# Reading an antibody interface with KlcA

The target is the antirestriction protein KlcA from Escherichia coli: MNTQDQPVTASLVAEAQRLDFLPTYFGPRLMMRGEALVYAWLRRLCERYNGAYWHYYTLSDGGFYLAPDLAERLEIEVDGNGFRGELSADAAGIVATLFALGQLAAEIAGTDAADALIDRYHFLRGFAAGHPEAAAIYRAID

The starting antibody Fv, numbered sequentially along each chain: VH: QVQLVQSGAEVKKPGASVKVSCKAFGYTFTSSLIHWVRQAPGQGLEWVGWILPSSGITNYAQKFQGRVTMTRDTSISTAYMELSRLRSDDTAVYYCARFIHSQWMLDIWGQGTMVTVSS VL: DIQMTQSPSSVSASVGDRVTIACRASESIIENLNWYQQRPGKAPQLLIYAASTLQSGVPSRFSGSGSGTDFTLTINSLQPEDFATYYCQQALDSDLTFGGGTKLEIK

Predicted starting complex, target first:
């Protein structure tokens, strides 16, 4: 647990550790469904998105996110709150992961697994506050 | 070249346990999940559970919770499935299969291990 | 669990015929659907993954289609070696589930 003035840092998950990452953060039962939901959210939010390799990131406080390996900025549109804007692939991944975590936690509400996903959501949301695109991320997820 | 080789047939009495082995050849054992799937005579395929060989994390079908234990020995590239408190309806062929996460499919299957439970 | 319903349970057909096998999921699985062939006395073998992608070495007479809840395996120009049982399997949940199987018998 990072408790003092240490900033939360993101670390890219190495290829050899990717299989351990998914059941650790989504849980064993939900690891494929969680990953699929993140991808589905980006597809929903970005009309031009048609697939990519995805990076996995751990956060030093216990959060995580996935982000597509794309150099281009992505046009993000959120129907529910009216957000429209361009985000880096990294920021778009954070937004998609936050939506996926929120939805997955709601689907399994009242379980210990849901509580774990809620914790992951709050860690990632907190990390987003320090992101260079924080204002856009927070408007997208609002 | 890439293959999964399972231990031989077992005959057990009700209430006993059985441990089936699955040895991997021709690939890095810790790079893929191992699933266990069974098939009762004349019946379809039934998922039992999986193990991640690198960490030992497991996930079991609810039907088998409390009776199944999956383990592995990475030094000999071997996965194990142990089923306890056997009953006659556990009579089946038990398969191990490699799960490729990047494509979400079972690409290589063991030859199967017949487990017969009779009094 | 995601329930997989497969139909028909058996079908008889002649060499050269076109056969279709249906698979329905109890909820949307997007395109996360695999097909396996099992010959008598043998382990299952992967035919198709991601609903429509043929595994390496699978003859082009096999094809898969569908998304969401409804999927189809098609065998064009049936061959004698295609006499087998076919299973669909969802791969959205890591708790895998299979269809009940379709036994294909050659007349």
């Amino acid at each position: 647990m990072n408790t003092q003035d240490q900033p939360v840092t993101a670390s890219l998950v190495a290829e050899a550790q990717r299989l351990d990452f998914l059941p650790t953060y989504f849980g064993p039962r939900l690891m494929m469904r969680g990953e699929a939901l993140v991808y589905a959210w980006l597809r929903r939010l970005c009309e031009r998105y048609n697939g990519a390799y995805w990076h996995y990131y751990t956060l030093s406080d216990g959060g995580f996110y996935l982000a597509p390996d794309l150099a281009e900025r992505l046009e993000i549109e959120v129907d529910g709150n009216g957000f429209r804007g361009e985000l880096s692939a990294d920021a778009a991944g954070i937004v998609a992961t936050l939506f996926a975590l929120g939805q997955l936690a709601a689907e399994i509400a009242g379980t210990d697994a849901a509580d774990a996903l809620i914790d992951r959501y709050h860690f990632l949301r907190g990390f987003a506050a320090g992101h260079p695109e924080a204002a856009a991320i927070y408007r997208a997820i609002d | 070249q890439v293959q999964l080789v399972q231990s031989g047939a077992e005959v057990k009495k009700p209430g006993a346990s059985v441990k089936v082995s699955c040895k991997a050849f021709g690939y890095t054992f810790t790079s893929s999940l191992i699933h266990w799937v069974r098939q009762a005579p004349g019946q379809g395929l039934e998922w039992v559970g999986w193990i991640l060989p690198s960490s030992g994390i497991t996930n079991y079908a609810q039907k088998f919770q409390g009776r199944v234990t999956m383990t592995r020995d990475t030094s000999i590239s071997t996965a194990y499935m142990e089923l306890s408190r056997l009953r006659s309806d556990d009579t089946a062929v038990y398969y191990c299969a490699r799960f490729i996460h990047s494509q979400w499919m079972l690409d290589i299957w063991g030859q199967g291990t017949m487990v017969t439970v009779s009094s | 669990d995601i329930q997989m319903t497969q139909s028909p349970s058996s079908v008889s057909a002649s060499v050269g015929d076109r056969v279709t096998i249906a698979c329905r999921a109890s909820e949307s699985i997007i395109e996360n659907l695999n097909w396996y062939q099992q010959r008598p006395g043998k382990a299952p073998q992967l035919l198709i993954y991601a609903a429509s992608t043929l595994q390496s070495g699978v003859p082009s007479r096999f094809s898969g289609s569908g998304s969401g809840t409804d999927f189809t395996l098609t065998i064009n120009s049936l061959q004698p070696e295609d006499f087998a049982t076919y299973y669909c399997q969802q791969a959205l949940d890591s708790d895998l589930t299979f269809g009940g199987g379709t036994k294909l018998e050659i007349k």

All structures and binding changes here are computed predictions, not measurements.

## The heavy-chain loops

Round 1 makes heavy-chain His101Asn, and predicted affinity is lower than for the starting design, which remains the running best. In CDR-H3, histidine lies against target Leu19 and Leu22 and hydrogen-bonds to Glu35. Asparagine keeps only Leu19, suggesting that it is too small to serve both the leucines and the acid.

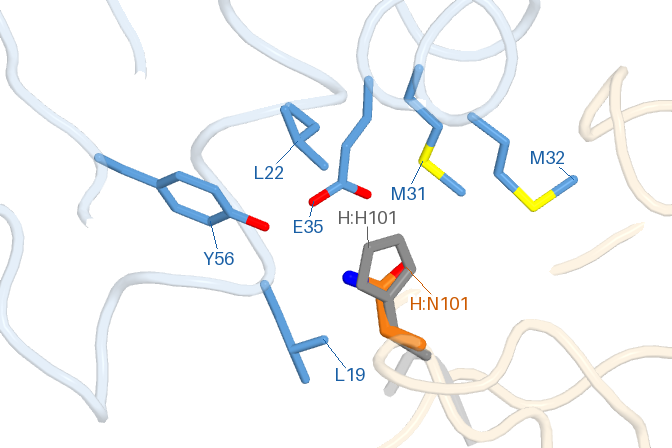
Heavy-chain His101Asn near target Leu19, Leu22 and Glu35, with the old side chain gray, the new one orange and target residues blue. Each close-up shows one of several predicted models, with close polar atoms joined by dashes; the discussion ignores those that don't recur across predictions.

Round 2 tries heavy-chain Trp50Lys, and the running best is expected to remain the better binder. The CDR-H2 tryptophan covers target Pro28 and Met31. Lysine offers a hydrogen bond to the Pro28 backbone instead, apparently a poor exchange for broad nonpolar contact.

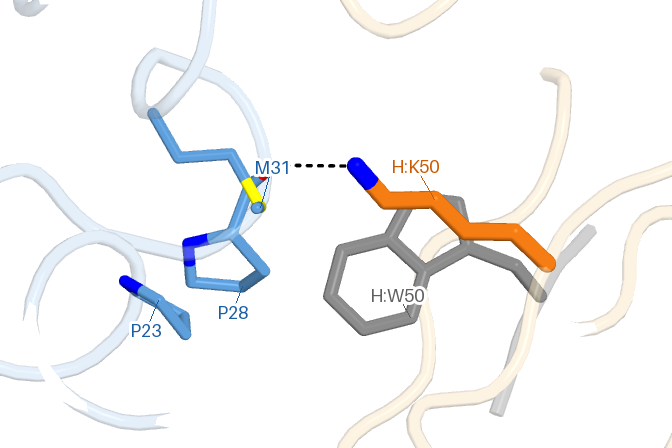
Heavy-chain Trp50Lys beside target Pro23, Pro28 and Met31.

Round 3 combines heavy-chain His101Trp and Trp104Val, giving a far worse predicted binder than the running best. Tryptophan at 101 reaches target Leu19, Leu22 and Met31 but lacks the hydrogen bond to Glu35. Valine at 104 only grazes target Met32, where tryptophan covered Met32, Glu35 and Ala36. Both positions let go of Glu35, a plausible cause, though their effects cannot be separated.

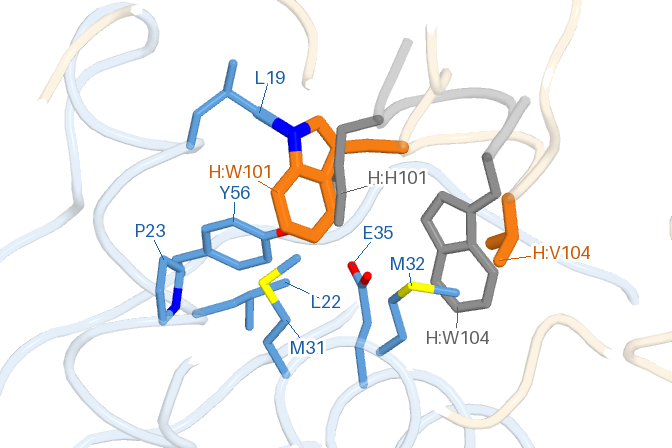
Heavy-chain His101Trp and Trp104Val with target Leu19, Leu22, Met31, Met32 and Glu35.

## Light-chain CDR-L3

Round 4 is light-chain Leu92Phe, and the computed call is better. Both residues rest against target Arg33 and share a backbone-to-backbone hydrogen bond with it. The ring also reaches target Ala36 and Leu37, probably burying more nonpolar helix surface. Phe92 joins the running best.

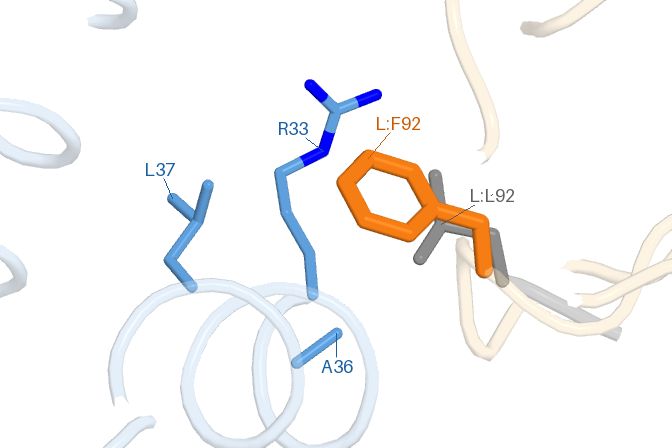
Light-chain Leu92Phe beside target Arg33, Ala36 and Leu37.

Round 5 checks light-chain Ser94Tyr, which looks like a downgrade in silico. Serine hydrogen-bonds to the backbone of target Pro28 and Arg29 and touches Met32. Tyrosine merely leans on Arg29, which loses its salt bridge to light-chain Asp95 and its hydrogen bond to the heavy-chain Tyr60 backbone. This polar network seems to need a small residue.

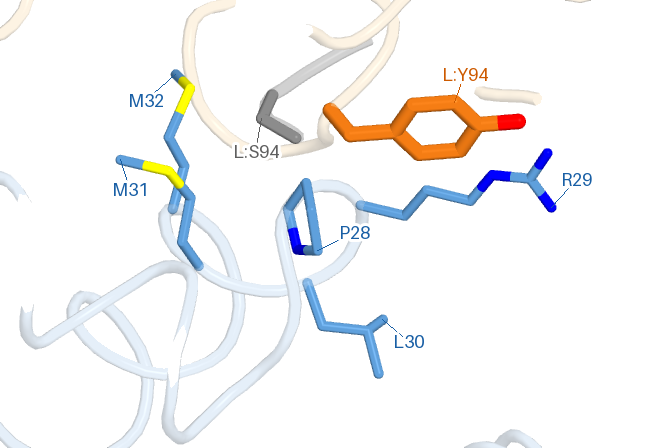
Light-chain Ser94Tyr near target Pro28, Arg29 and Met32.

## Around target Met32 and Pro28

Round 6 brings heavy-chain Trp104Arg, a predicted winner for binding. Arginine gives up tryptophan's contact with target Ala36 but stays against Met32, hydrogen-bonds to its backbone and forms a salt bridge with Glu35. A long, positively charged side chain plausibly suits an acid bordering a nonpolar patch. Arg104 is carried forward.

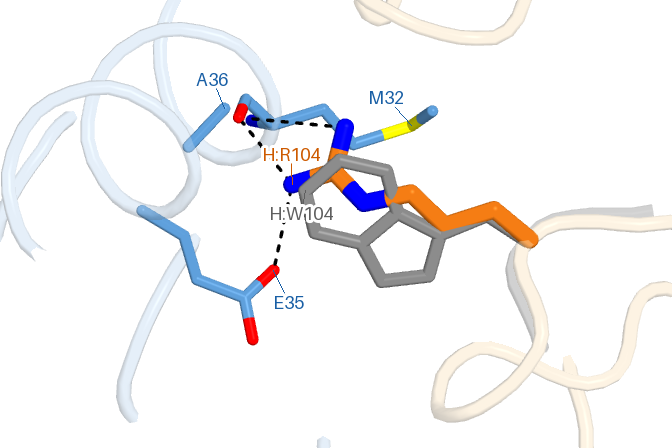
Heavy-chain Trp104Arg with target Met32, Glu35 and Ala36.

Round 7 makes heavy-chain Phe99Met, with predicted affinity similar to the running best. Either CDR-H3 side chain sits against target Met32, so this hydrophobic contact appears not to require a ring. Phe99 stays.

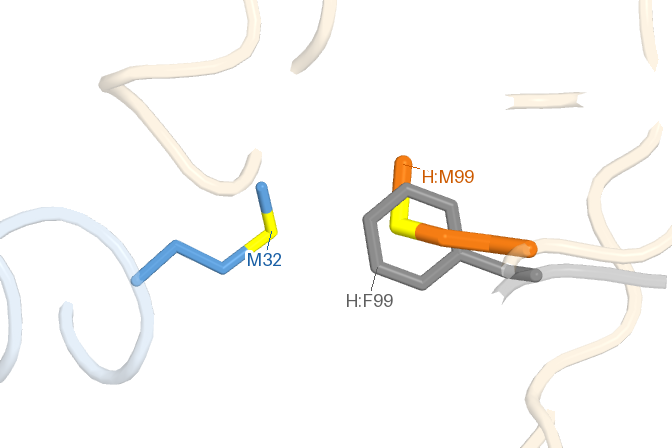
Heavy-chain Phe99Met beside target Met32.

Round 8 pairs heavy-chain Ile57Val with Phe99Met, and the variant is expected to match the running best. Methionine again meets target Met32, while the shorter valine in CDR-H2 keeps target Pro28 and loses Pro23. That contact seems dispensable, but neither substitution is kept.

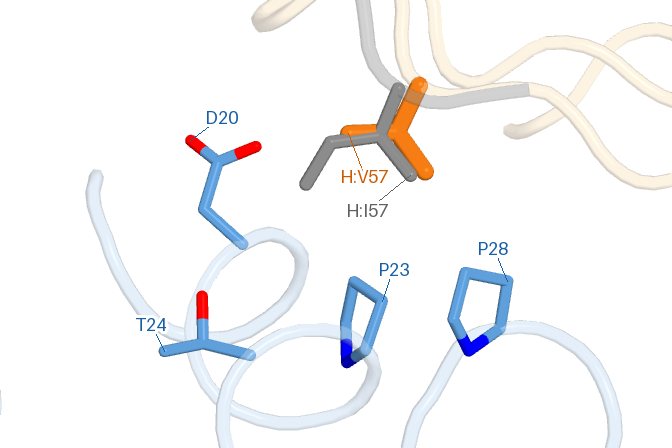
Heavy-chain Ile57Val near target Pro23 and Pro28.

## The CDR1 loops and CDR-H3

Round 9 combines heavy-chain Leu33Phe and light-chain Asn32Tyr, giving a slightly better predicted binder. The old side chains only brush the target, whereas Phe33 settles against target Met31 and Tyr32 against target Ala36. Meanwhile, light-chain Ser94 loses two hydrogen bonds to the target backbone, and heavy-chain His101 leaves target Leu19, perhaps limiting the gain. Both substitutions are carried forward, and neither can be credited alone.

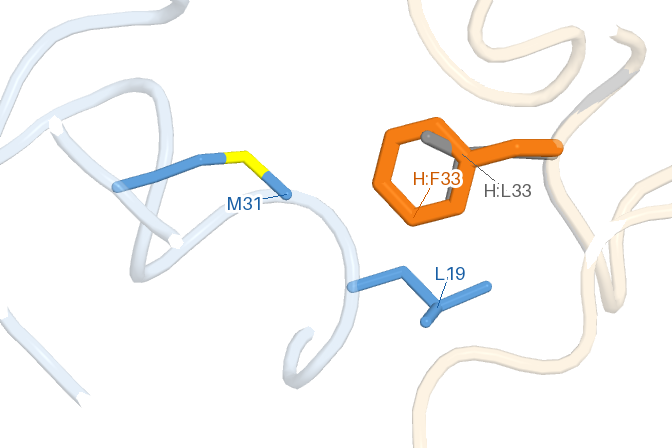
Heavy-chain Leu33Phe with target Leu19 and Met31.

Round 10 is heavy-chain Ser31Glu with Arg104Trp, and the computed call is no difference. Position 31 hardly reaches target Leu19 either way. Tryptophan trades arginine's polar bonds for contact across target Met32, Glu35 and Ala36, while heavy-chain Phe33 and His101 gain contact with Leu19. Arginine's earlier advantage does not show here, possibly because of Glu31 or the rings added in round 9. The running best is unchanged.

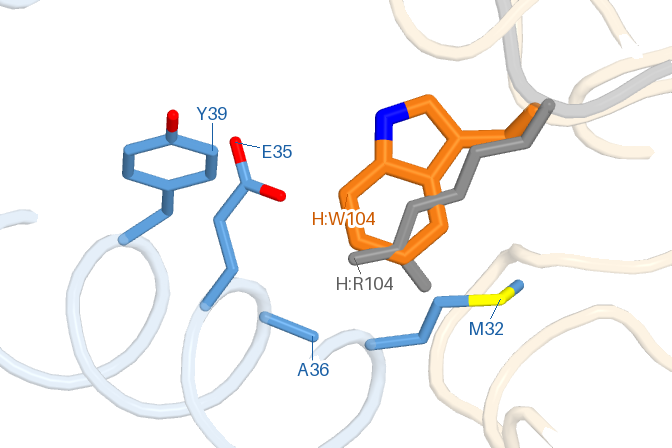
Heavy-chain Arg104Trp near target Met32, Glu35, Ala36 and Tyr39.

Round 11 checks heavy-chain Gln103Pro with light-chain Ile30Leu, which looks like a wash in silico. Neither residue at 103 holds a lasting target contact, and both at 30 only skim target Ala36 and Ala40. These positions appear peripheral, and the pair is dropped.

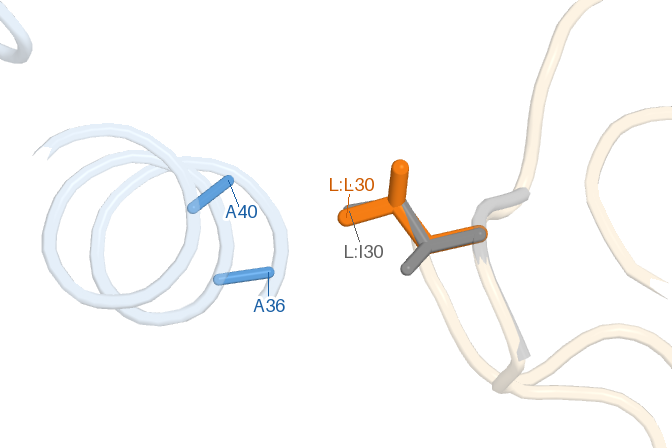
Light-chain Ile30Leu beside target Ala36 and Ala40.

## Around target Arg33 and Glu35

Round 12 brings light-chain Phe92Asp, a predicted loser for binding. Aspartate might seem a natural partner for target Arg33, yet it loses both the backbone hydrogen bond and the close fit against Arg33 and Ala36. Light-chain Glu27 also loses its salt bridge to Arg33, and light-chain Tyr32 its contact with Ala36. Nonpolar bulk here probably supports the neighboring contacts, and Phe92 stays.

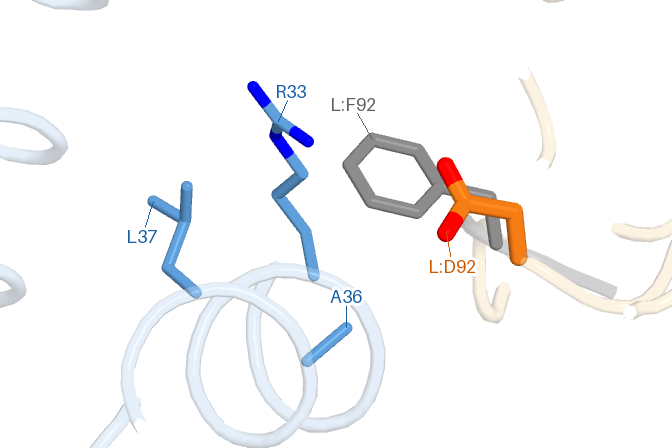
Light-chain Phe92Asp with target Arg33, Ala36 and Leu37.

Round 13 makes heavy-chain His101Tyr, and predicted affinity is similar. Tyrosine preserves the contact with target Leu22 and the hydrogen bond to Glu35, and adds Leu19, Met31 and Met32. The contacts do not explain why this brings no gain. Alongside rounds 1 and 3, the result suggests that the position needs a ring able to bond to Glu35. His101 is retained.

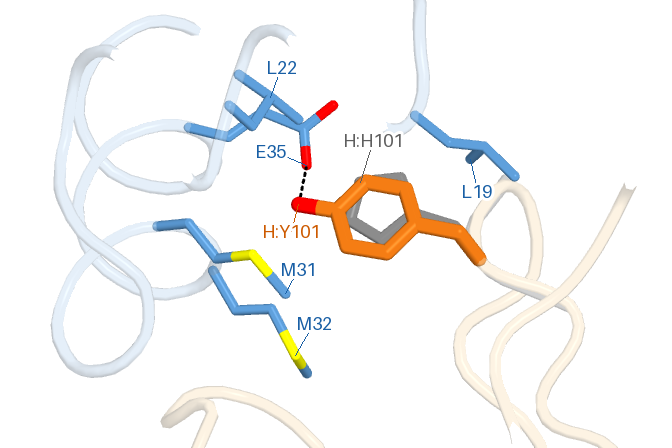
Heavy-chain His101Tyr among target Leu19, Leu22, Met31, Met32 and Glu35.

## Around target Leu19 and Pro23

Round 14 pairs heavy-chain Ser32His with Ile57Val, and the variant is expected to bind about as well as the running best. Position 32 stays at the fringe of target Leu19, and valine again gives up target Pro23 while holding Pro28. Both positions seem tolerant of these changes, and neither substitution is adopted.

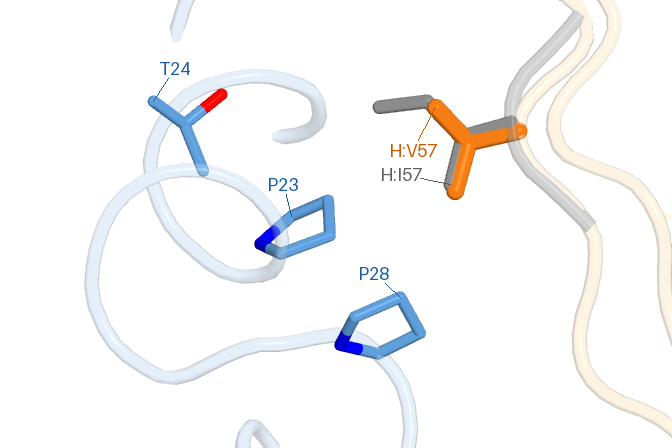
Heavy-chain Ile57Val beside target Pro23, Thr24 and Pro28.

## The whole interface

The overall best is the round 9 design, carrying heavy-chain Leu33Phe and Trp104Arg with light-chain Asn32Tyr and Leu92Phe. It is predicted to bind far better than the start, and its interface is modelled with confidence.

Its sequence: VH: QVQLVQSGAEVKKPGASVKVSCKAFGYTFTSSFIHWVRQAPGQGLEWVGWILPSSGITNYAQKFQGRVTMTRDTSISTAYMELSRLRSDDTAVYYCARFIHSQRMLDIWGQGTMVTVSS VL: DIQMTQSPSSVSASVGDRVTIACRASESIIEYLNWYQQRPGKAPQLLIYAASTLQSGVPSRFSGSGSGTDFTLTINSLQPEDFATYYCQQAFDSDLTFGGGTKLEIK

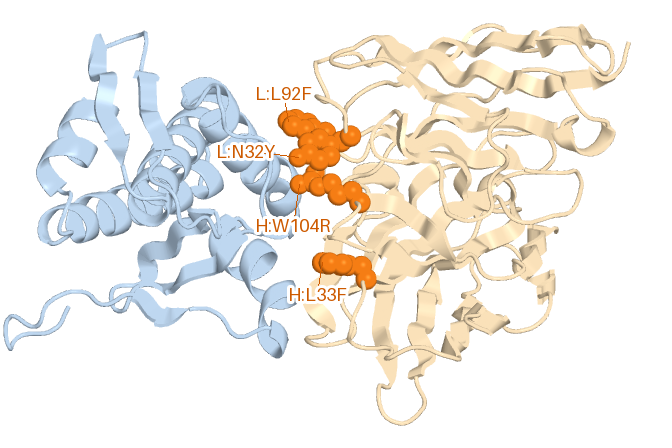
The final complex, with KlcA pale blue, the antibody pale orange and side chains that differ from the start as orange spheres.

The predictions favor aromatic cover over KlcA's nonpolar helix surfaces, most clearly heavy-chain Trp50 on target Pro28 and Met31, and light-chain Phe92 on target Arg33 and Ala36. Heavy-chain Phe33 and light-chain Tyr32 add a little as a pair, while heavy-chain 99 accepts phenylalanine or methionine.

They also favor well-placed polar partners. Target Glu35 is served by histidine or tyrosine at heavy-chain 101 and by arginine at heavy-chain 104, although tryptophan there keeps pace in one combination. A small serine at light-chain 94 bonds to the target backbone. Light-chain acids pair with target Arg29 and Arg33, and heavy-chain Ser54 and Ser55 with target Asp20, though no round varies them.

The substitutions to avoid, by these predictions, put charge in place of nonpolar bulk at heavy-chain 50 or light-chain 92, place a large ring at light-chain 94, or pull CDR-H3 away from target Glu35.